The starting design is a 93-residue minibinder that lays its second strand alongside a strand of the target, a putative peroxiredoxin from an unclassified Hydrogenobaculum, and rests its first helix on the neighbouring surface. All structures and binding effects here, however believable, are computed rather than measured.

Target sequence: MNILIVVTSNPFSKDFDSVYKLSKALVGKADVTIFLSGNGTYWLSYDMTKQFLDIGVKIIYCAHSARQRGIEESIKSQNFISSSSYDMFRKISEFDKVINFN

Starting binder sequence: KTIITITFRAKDNPGKSIENIIILGDDFDEEELDIRLNRFIDIAPEALKVFPDVPDIEYKVKVESDDGDEEEIERIVEKAMKKIKKKIKKLKN

Predicted structure:
Amino acid sequence: MNILIVVTSNPFSKDFDSVYKLSKALVGKADVTIFLSGNGTYWLSYDMTKQFLDIGVKIIYCAHSARQRGIEESIKSQNFISSSSYDMFRKISEFDKVINFN
Amino acid sequence: KTIITITFRAKDNPGKSIENIIILGDDFDEEELDIRLNRFIDIAPEALKVFPDVPDIEYKVKVESDDGDEEEIERIVEKAMKKIKKKIKKLKN
Repeated sequence: MNILIVVTSNPFSKDFDSVYKLSKALVGKADVTIFLSGNGTYWLSYDMTKQFLDIGVKIIYCAHSARQRGIEESIKSQNFISSSSYDMFRKISEFDKVINFN
Repeated sequence: KTIITITFRAKDNPGKSIENIIILGDDFDEEELDIRLNRFIDIAPEALKVFPDVPDIEYKVKVESDDGDEEEIERIVEKAMKKIKKKIKKLKN
């Protein structure tokens, strides 16, 4: 089972802890991918976001959104994968479930 | 705390779903809800491509609120859902 979690809220909203708890419950039962776009790209500059990598979650982000917010030089891990909203949504049918936190 | 879950499913493909989860703070803020709903409305056409071959999509709204009027919140959300339904209909045409 392939699950995509799309996040467009910043890392200081209540969504951060909720997404972590959800991801932790899903890993081992499903392949979990998080796509960070819009204000979600601020997660890339937040030290705690690496915890998702530690539990086996793939983190992909919209490069355009990150550039718009000036955070590309503050990205905390090279293991966060640069992509685009266009590429992710073209492949969205490969996922069984899409969960949005806006 | 208010949690709103909007779930979309195709009648013919129950194994695929889209959920939008909106979590609001201790004090219910209608302006923040409107902002969150508009963000979802903006991405909904692209997210619905998870159902590339299914013309009939159903949705369900669940509201859980400790500090707000669940019926009023549900009414606000259903109003936003009318806009999404219009966008869904355009995708099928």

Binder Ser17, Glu19 and Ile21 pair backbone to backbone with target Asp96, Val98 and Asn100. From the binder helix, Arg36 forms a salt bridge with target Asp15, Arg39 holds the target's terminal Asn102, and Glu46 and Val50 lie against a hydrophobic patch of target Phe89, Ile92 and Val98. Each trial modifies the parent sequence, meaning the best design so far, and is compared with it.

Trial 1 makes the changes I43V and E46D, and predicted binding is reduced. In the parent's helix, Ile43 rests on target Asn100 and Glu46 on target Phe89. Each replacement is one carbon smaller, so lost reach is a possible cause, but the variant cannot be placed reliably on the target.

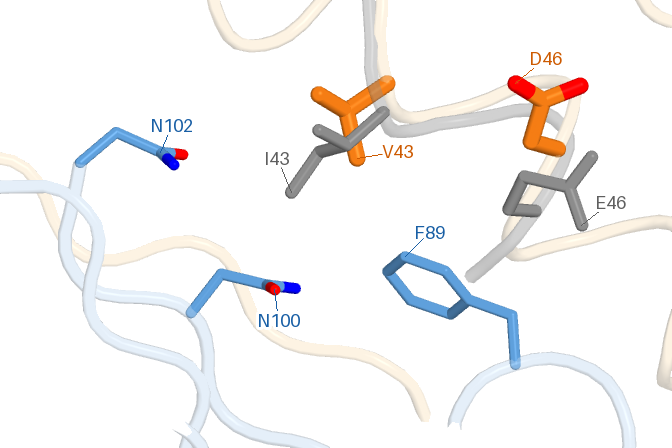
I43V and E46D near target Phe89, Asn100 and Asn102, with old side chains in gray, new ones in orange and target residues in blue. These views use one predicted model apiece and draw its polar contacts as dashes; the text follows the consensus of the predictions, so the two can differ.

Trial 2, E19M with R39M, comes out far behind in the prediction. Binder Glu19 pairs through its backbone, which methionine could also do, whereas binder Arg39 hydrogen-bonds to the backbone of target Asn102, a role methionine's side chain cannot fill. That loss may matter, though there is no dependable model of the new complex.

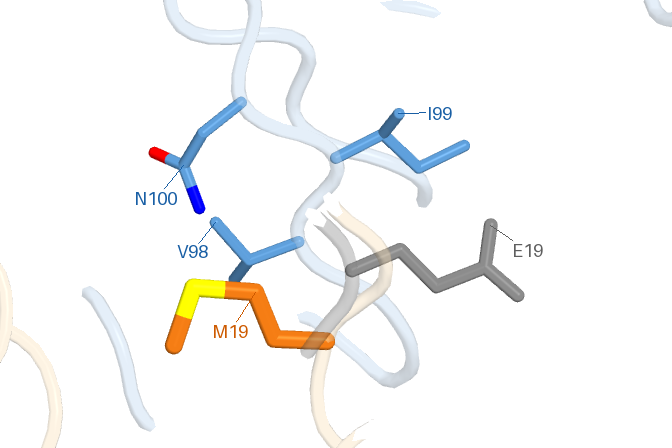
E19M laid onto the earlier design's pose, with target Val98, Ile99 and Asn100.

Trial 3 combines I18K and F40Y, with a strongly negative predicted effect. Ile18 in the binder strand and Phe40 in its helix only graze the target around Asn100, and the variant's placement is uncertain. Such light contacts do not explain the result; added polarity might disturb the binder's own packing.

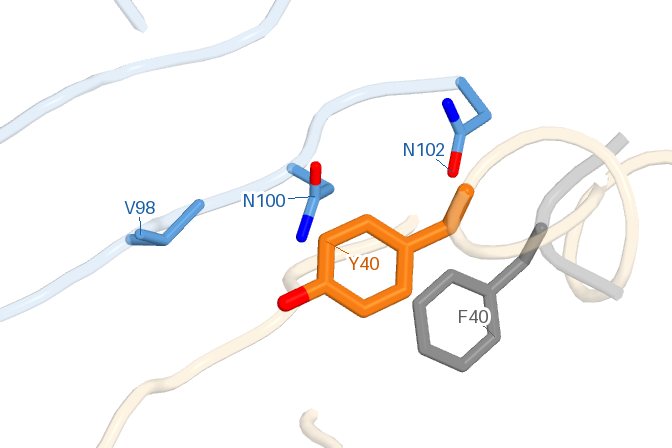
F40Y overlaid on the earlier design's pose, with target Val98, Asn100 and Asn102.

In trial 4, E19I and E46Q are predicted to boost binding. Binder Ile19 keeps the backbone pairing with target Val98 and Asn100 and adds packing against target Ile99. A branched, hydrophobic side chain suits both a strand and this neighbour. Binder Gln46 lies on target Phe89 as glutamate did, now without a charge beside the ring. Either change could be responsible, and both enter the parent sequence.

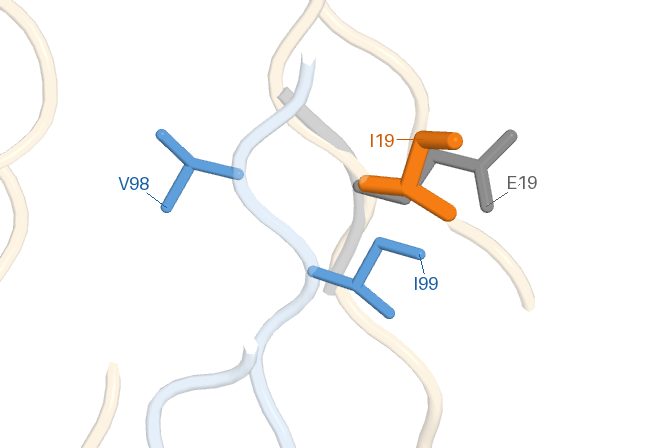
E19I beside target Val98 and Ile99.

Trial 5 introduces I23Q and A47Q, and predicted binding is greatly improved. In the binder strand, Ile23 simply leaned on target Lys14, while Gln23 hydrogen-bonds to target Asp15 and Ser18. In the helix, Ala47 hardly reached target Phe89 and Ile92, while Gln47 packs against both and hydrogen-bonds to target Asn100. Glutamine's length and amide tip appear to suit both sites, although their contributions cannot be separated. Both changes are carried forward.

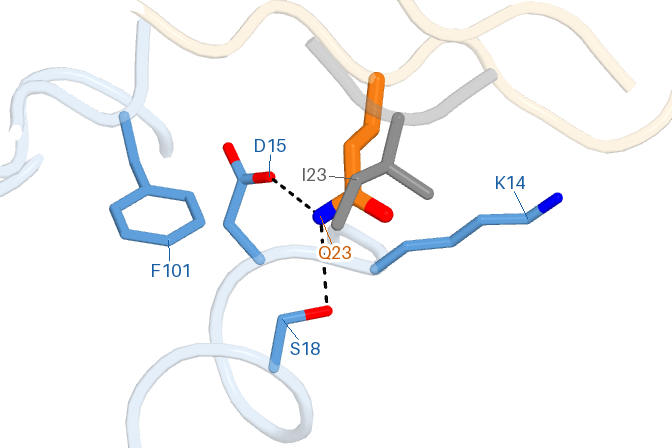
I23Q with target Lys14, Asp15, Ser18 and Phe101.

With K1G and Q46G, the trial 6 variant is predicted to bind much more weakly. Binder Lys1 only brushes target Lys14, but binder Gln46 covers part of target Phe89. Glycine removes that side chain and tends to destabilize helices, making position 46 the likelier cause. No trustworthy bound structure is available to check this.

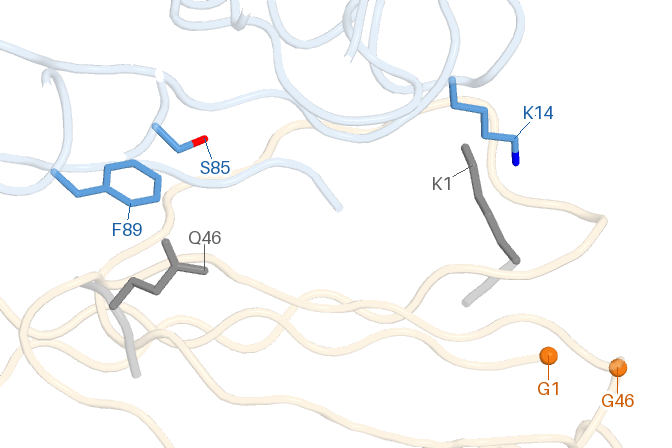
Q46G and K1G laid onto the earlier design's pose, with target Lys14, Ser85 and Phe89.

Trial 7, K1F with K16F, comes out ahead in the prediction. Binder position 1 still makes only glancing contact with target Lys14. In the loop before the pairing strand, Lys16 hydrogen-bonded to the backbone of target Ser93 and Phe95; Phe16 instead packs against target Phe95, Asp96 and Val98. This broader nonpolar contact plausibly explains the gain, though it is not tested alone. Both phenylalanines join the parent sequence.

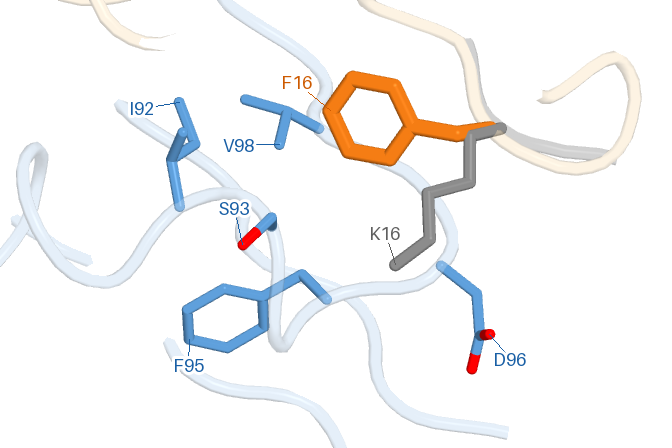
K16F with target Ile92, Ser93, Phe95, Asp96 and Val98.

Trial 8 pairs N20Q with R36I, and predicted binding is sharply reduced. Binder Asn20 hydrogen-bonds to target Asn100, and binder Arg36 links target Asp15 with the backbone of target Asn102. Glutamine may overshoot the first site, and isoleucine can supply neither of arginine's polar interactions. The variant has no well-defined position, so its contacts are unknown.

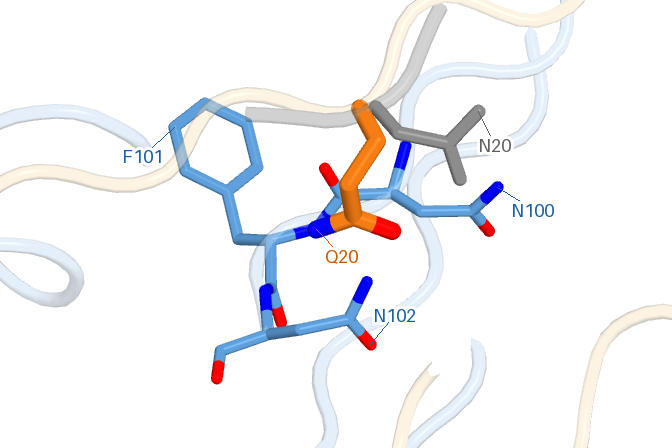
N20Q overlaid on the earlier design's pose, with target Asn100, Phe101 and Asn102.

For I19E and Q23P in trial 9, the predicted effect is strongly negative. Returning binder position 19 to glutamate gives up its packing on target Ile99. Binder Pro23 touches target Asp15 and Phe101 but loses glutamine's hydrogen bonds to target Asp15 and Ser18. Proline may also distort the strand, as binder Ile21 loses its backbone bond to target Asn102.

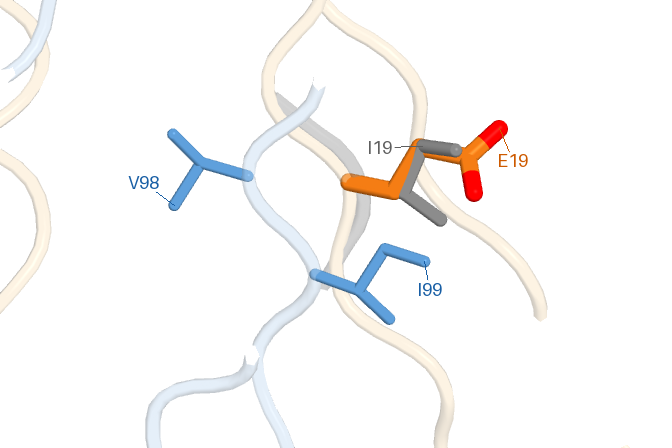
I19E beside target Val98 and Ile99.

Trial 10's changes, I18T and D26A, are predicted to diminish binding. Binder Thr18 still sits against target Val98, though it offers less hydrophobic surface than isoleucine. In the loop after the strand, Ala26 cannot maintain the salt bridge from Asp26 to target Lys14. That is the more visible loss, but both changes may contribute.

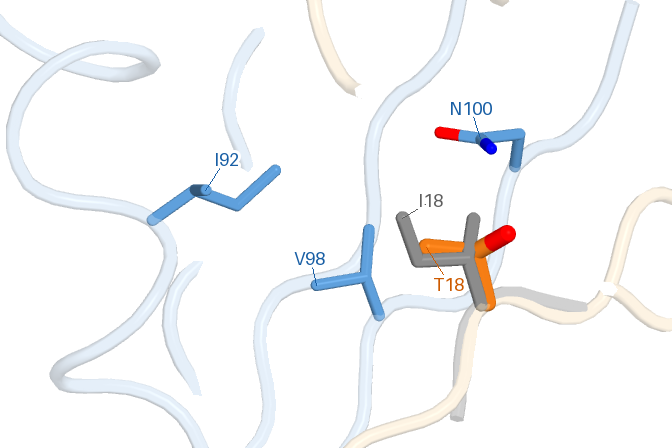
I18T with target Ile92, Val98 and Asn100.

Trial 11 tests S17E and M81I, leaving predicted binding essentially unchanged. Binder Glu17 replaces serine's hydrogen bond to target Lys97 with a salt bridge and preserves the backbone pairing with target Val98. The charge pair may gain little once competition from water is included. Position 81, in the binder's second helix, has no lasting target contact with either residue. Neither change is kept.

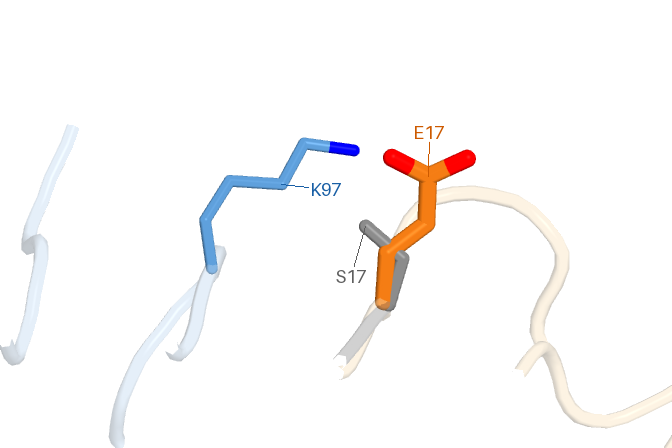
S17E beside target Lys97.

Trial 12, D12N with R39S, comes out about level in the prediction. Binder loop position 12 does not engage the target. Binder Ser39 largely withdraws from target Thr8 and Asn102, which arginine contacted, while binder Asn20 and Ile22 pick up contacts with that same Asn102. This may compensate, and it suggests that losing Arg39 is not enough to explain trial 2. The parent sequence stays as it is.

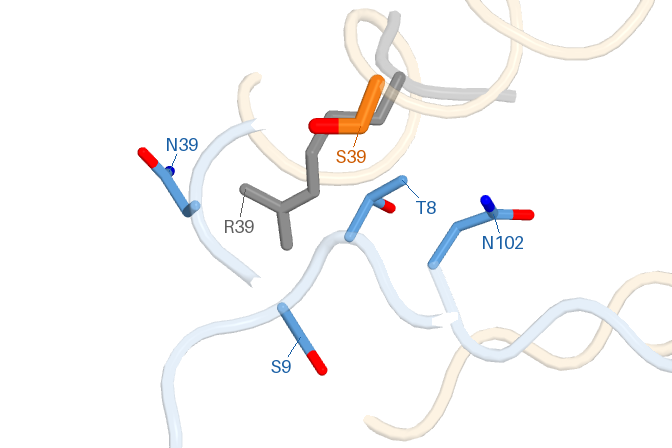
R39S with target Thr8, Ser9, Asn39 and Asn102.

In trial 13, I22V and Q47M give a design predicted to bind far more weakly. Binder position 22 loses only a faint contact with target Asn102. Binder Met47 retains the packing on target Phe89 and Ile92 but lacks the hydrogen bond to target Asn100, suggesting that glutamine's polar tip matters. The salt bridge between binder Asp26 and target Lys14 also disappears.

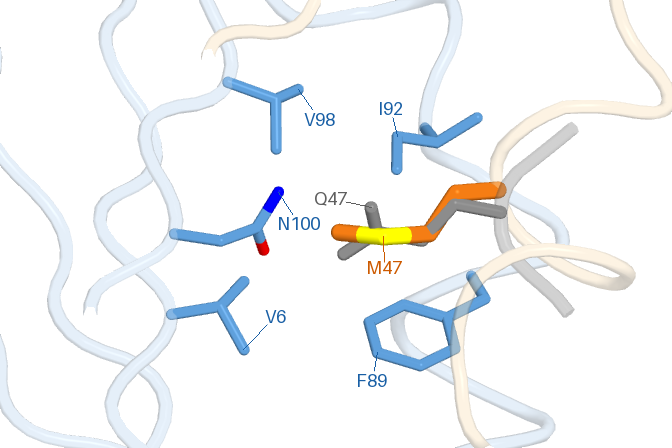
Q47M with target Val6, Phe89, Ile92, Val98 and Asn100.

Trial 14 brings in I19W and Q47F, and predicted binding is greatly reduced. Binder Trp19 preserves the strand pairing and the contact with target Ile99. Binder Phe47 lies against target Phe89, Ile92 and Asn100, but cannot hydrogen-bond to the asparagine. Extra bulk seems a poor substitute for that bond, although the large tryptophan may carry its own cost.

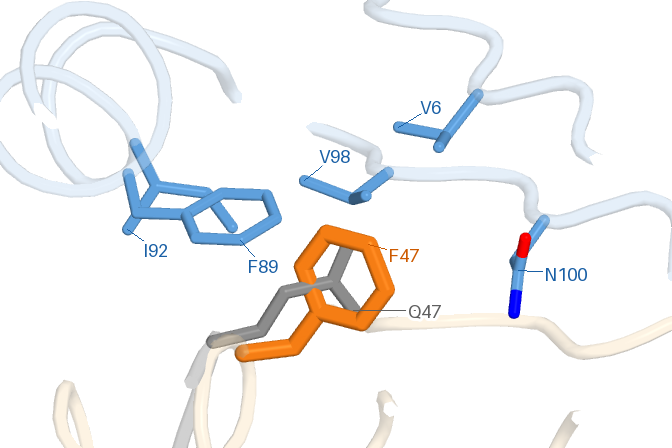
Q47F with target Val6, Phe89, Ile92, Val98 and Asn100.

I19E and Q47R, in trial 15, come out far behind in the prediction. Binder Glu19 keeps its backbone pairing and this time still touches target Ile99. Binder Arg47 retains target Phe89 but loses target Ile92 and Asn100, and binder Arg36 loses its salt bridge to target Asp15. Arginine can donate hydrogen bonds, but its length and charge probably fit this largely nonpolar site badly.

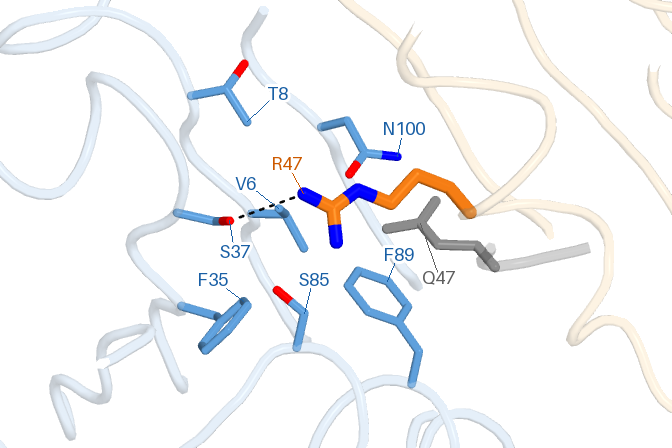
Q47R with target residues including Thr8, Phe35, Phe89 and Asn100.

Trial 16 makes the changes F16W and I21T, with a large negative predicted effect. In the parent, Phe16 fits against target Phe95, Asp96 and Val98, and Ile21 rests on target Phe101 within the paired strand. Tryptophan may be too large for the first site, or threonine too polar for the second. The complex is too uncertain to distinguish these explanations.

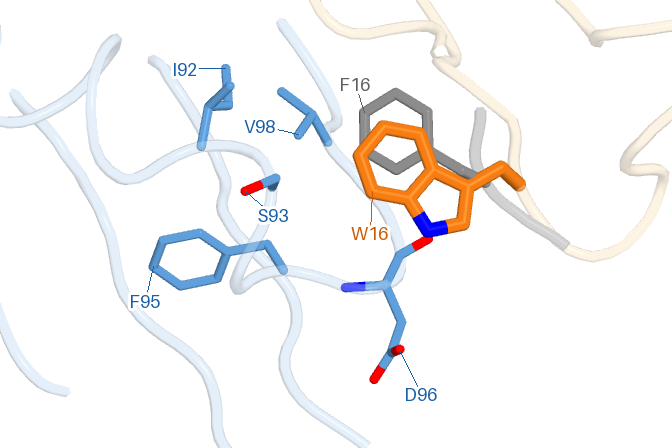
F16W laid onto the earlier design's pose, with target Ile92, Ser93, Phe95, Asp96 and Val98.

In trial 17, D26N and Q47R are predicted to diminish binding substantially. Binder Asn26 turns the salt bridge with target Lys14 into a hydrogen bond. Binder Arg47 again misses target Ile92 and Asn100, and binder Arg36 again parts from target Asp15. Seeing this pattern with a different accompanying change strengthens the case against arginine at position 47.

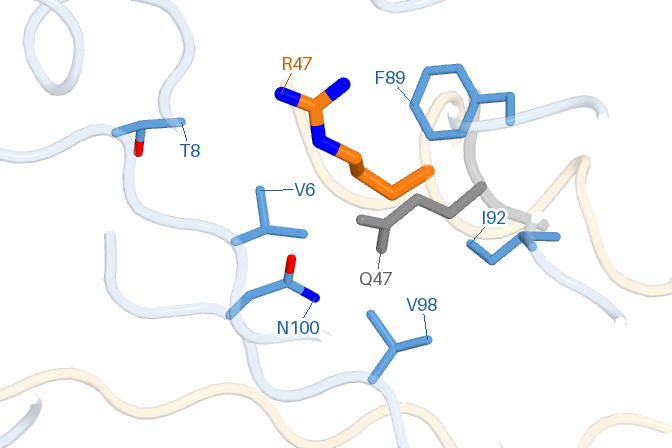
Q47R with target Val6, Thr8, Phe89, Ile92, Val98 and Asn100.

Trial 18 combines G25Y and R36T, and predicted binding is much reduced. Where binder loop residue Gly25 scarcely met target Lys14, tyrosine packs against it and bonds to its backbone, but neighbouring binder Asp26 loses its salt bridge. Binder Thr36 is apparently too short to reach target Asp15 or Asn102. The tyrosine's new contacts seem unable to offset the lost charge pairs.

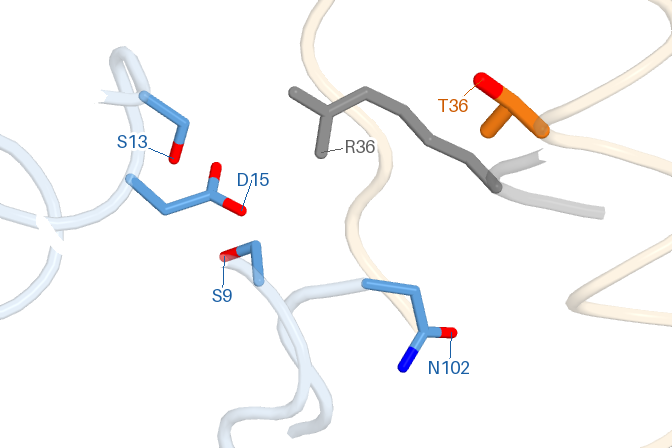
R36T with target Ser9, Ser13, Asp15 and Asn102.

With I19E and Q47G, the trial 19 variant is predicted to bind far more weakly. Binder Glu19 maintains its pairing and its contact with target Ile99, but Gly47 abandons target Phe89, Ile92 and Asn100 and may loosen the binder helix. Binder Arg36 loses target Asp15 here too, so that loss does not require a positive charge at position 47.

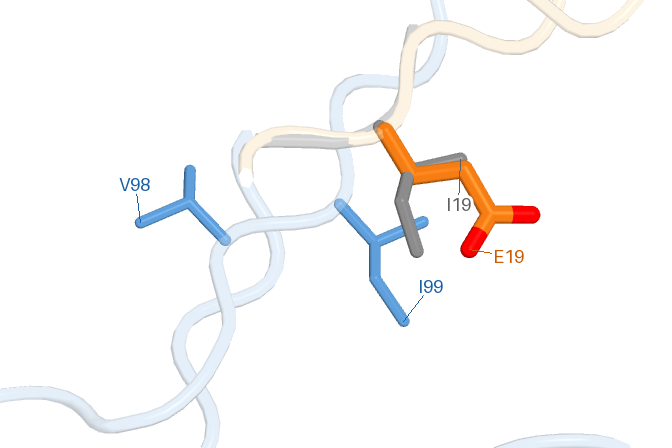
I19E next to target Val98 and Ile99.

The best design overall is the one from trial 7, carrying K1F, K16F, E19I, I23Q, E46Q and A47Q. It is predicted to bind much more tightly than the starting design, and its interface is modelled with confidence.

Final binder sequence: FTIITITFRAKDNPGFSIINIIQLGDDFDEEELDIRLNRFIDIAPQQLKVFPDVPDIEYKVKVESDDGDEEEIERIVEKAMKKIKKKIKKLKN

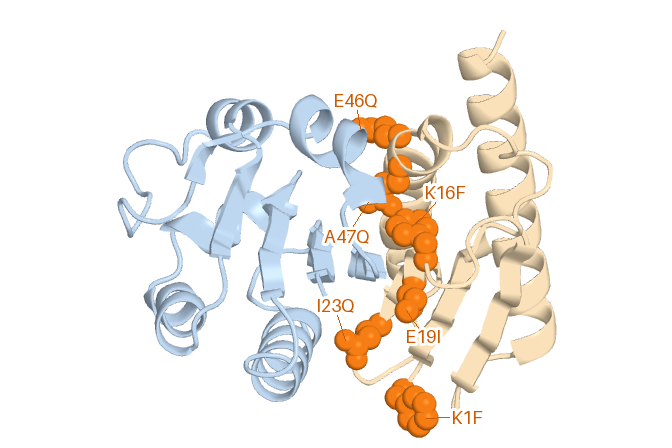
The whole final complex, with the target in pale blue, the binder in pale orange and side chains that differ from the start as orange spheres.

The predictions favor a binder whose strand pairs with target Val98, Asn100 and Asn102 through positions 17, 19 and 21. Hydrophobic side chains accompany that pairing: binder Phe16 by target Phe95, and isoleucines at 18, 19 and 21 against target Val98, Ile99 and Phe101. On the helix, they favor glutamine at 46 and especially at 47, where one side chain covers target Phe89 and Ile92 while bonding to target Asn100. The polar part of the site calls for matching partners: binder Asn20 for target Asn100, Gln23 for target Asp15 and Ser18, Asp26 for target Lys14, and Arg36 for target Asp15 and Asn102.

Because the changes come in pairs, these individual preferences are inferences. Binder Glu17 and Ser39 appear tolerated. The predictions argue against proline in the pairing strand, glycine in the contacting helix, removing the charges at 26 and 36, and replacing Gln47 with a side chain that offers packing without its hydrogen bond.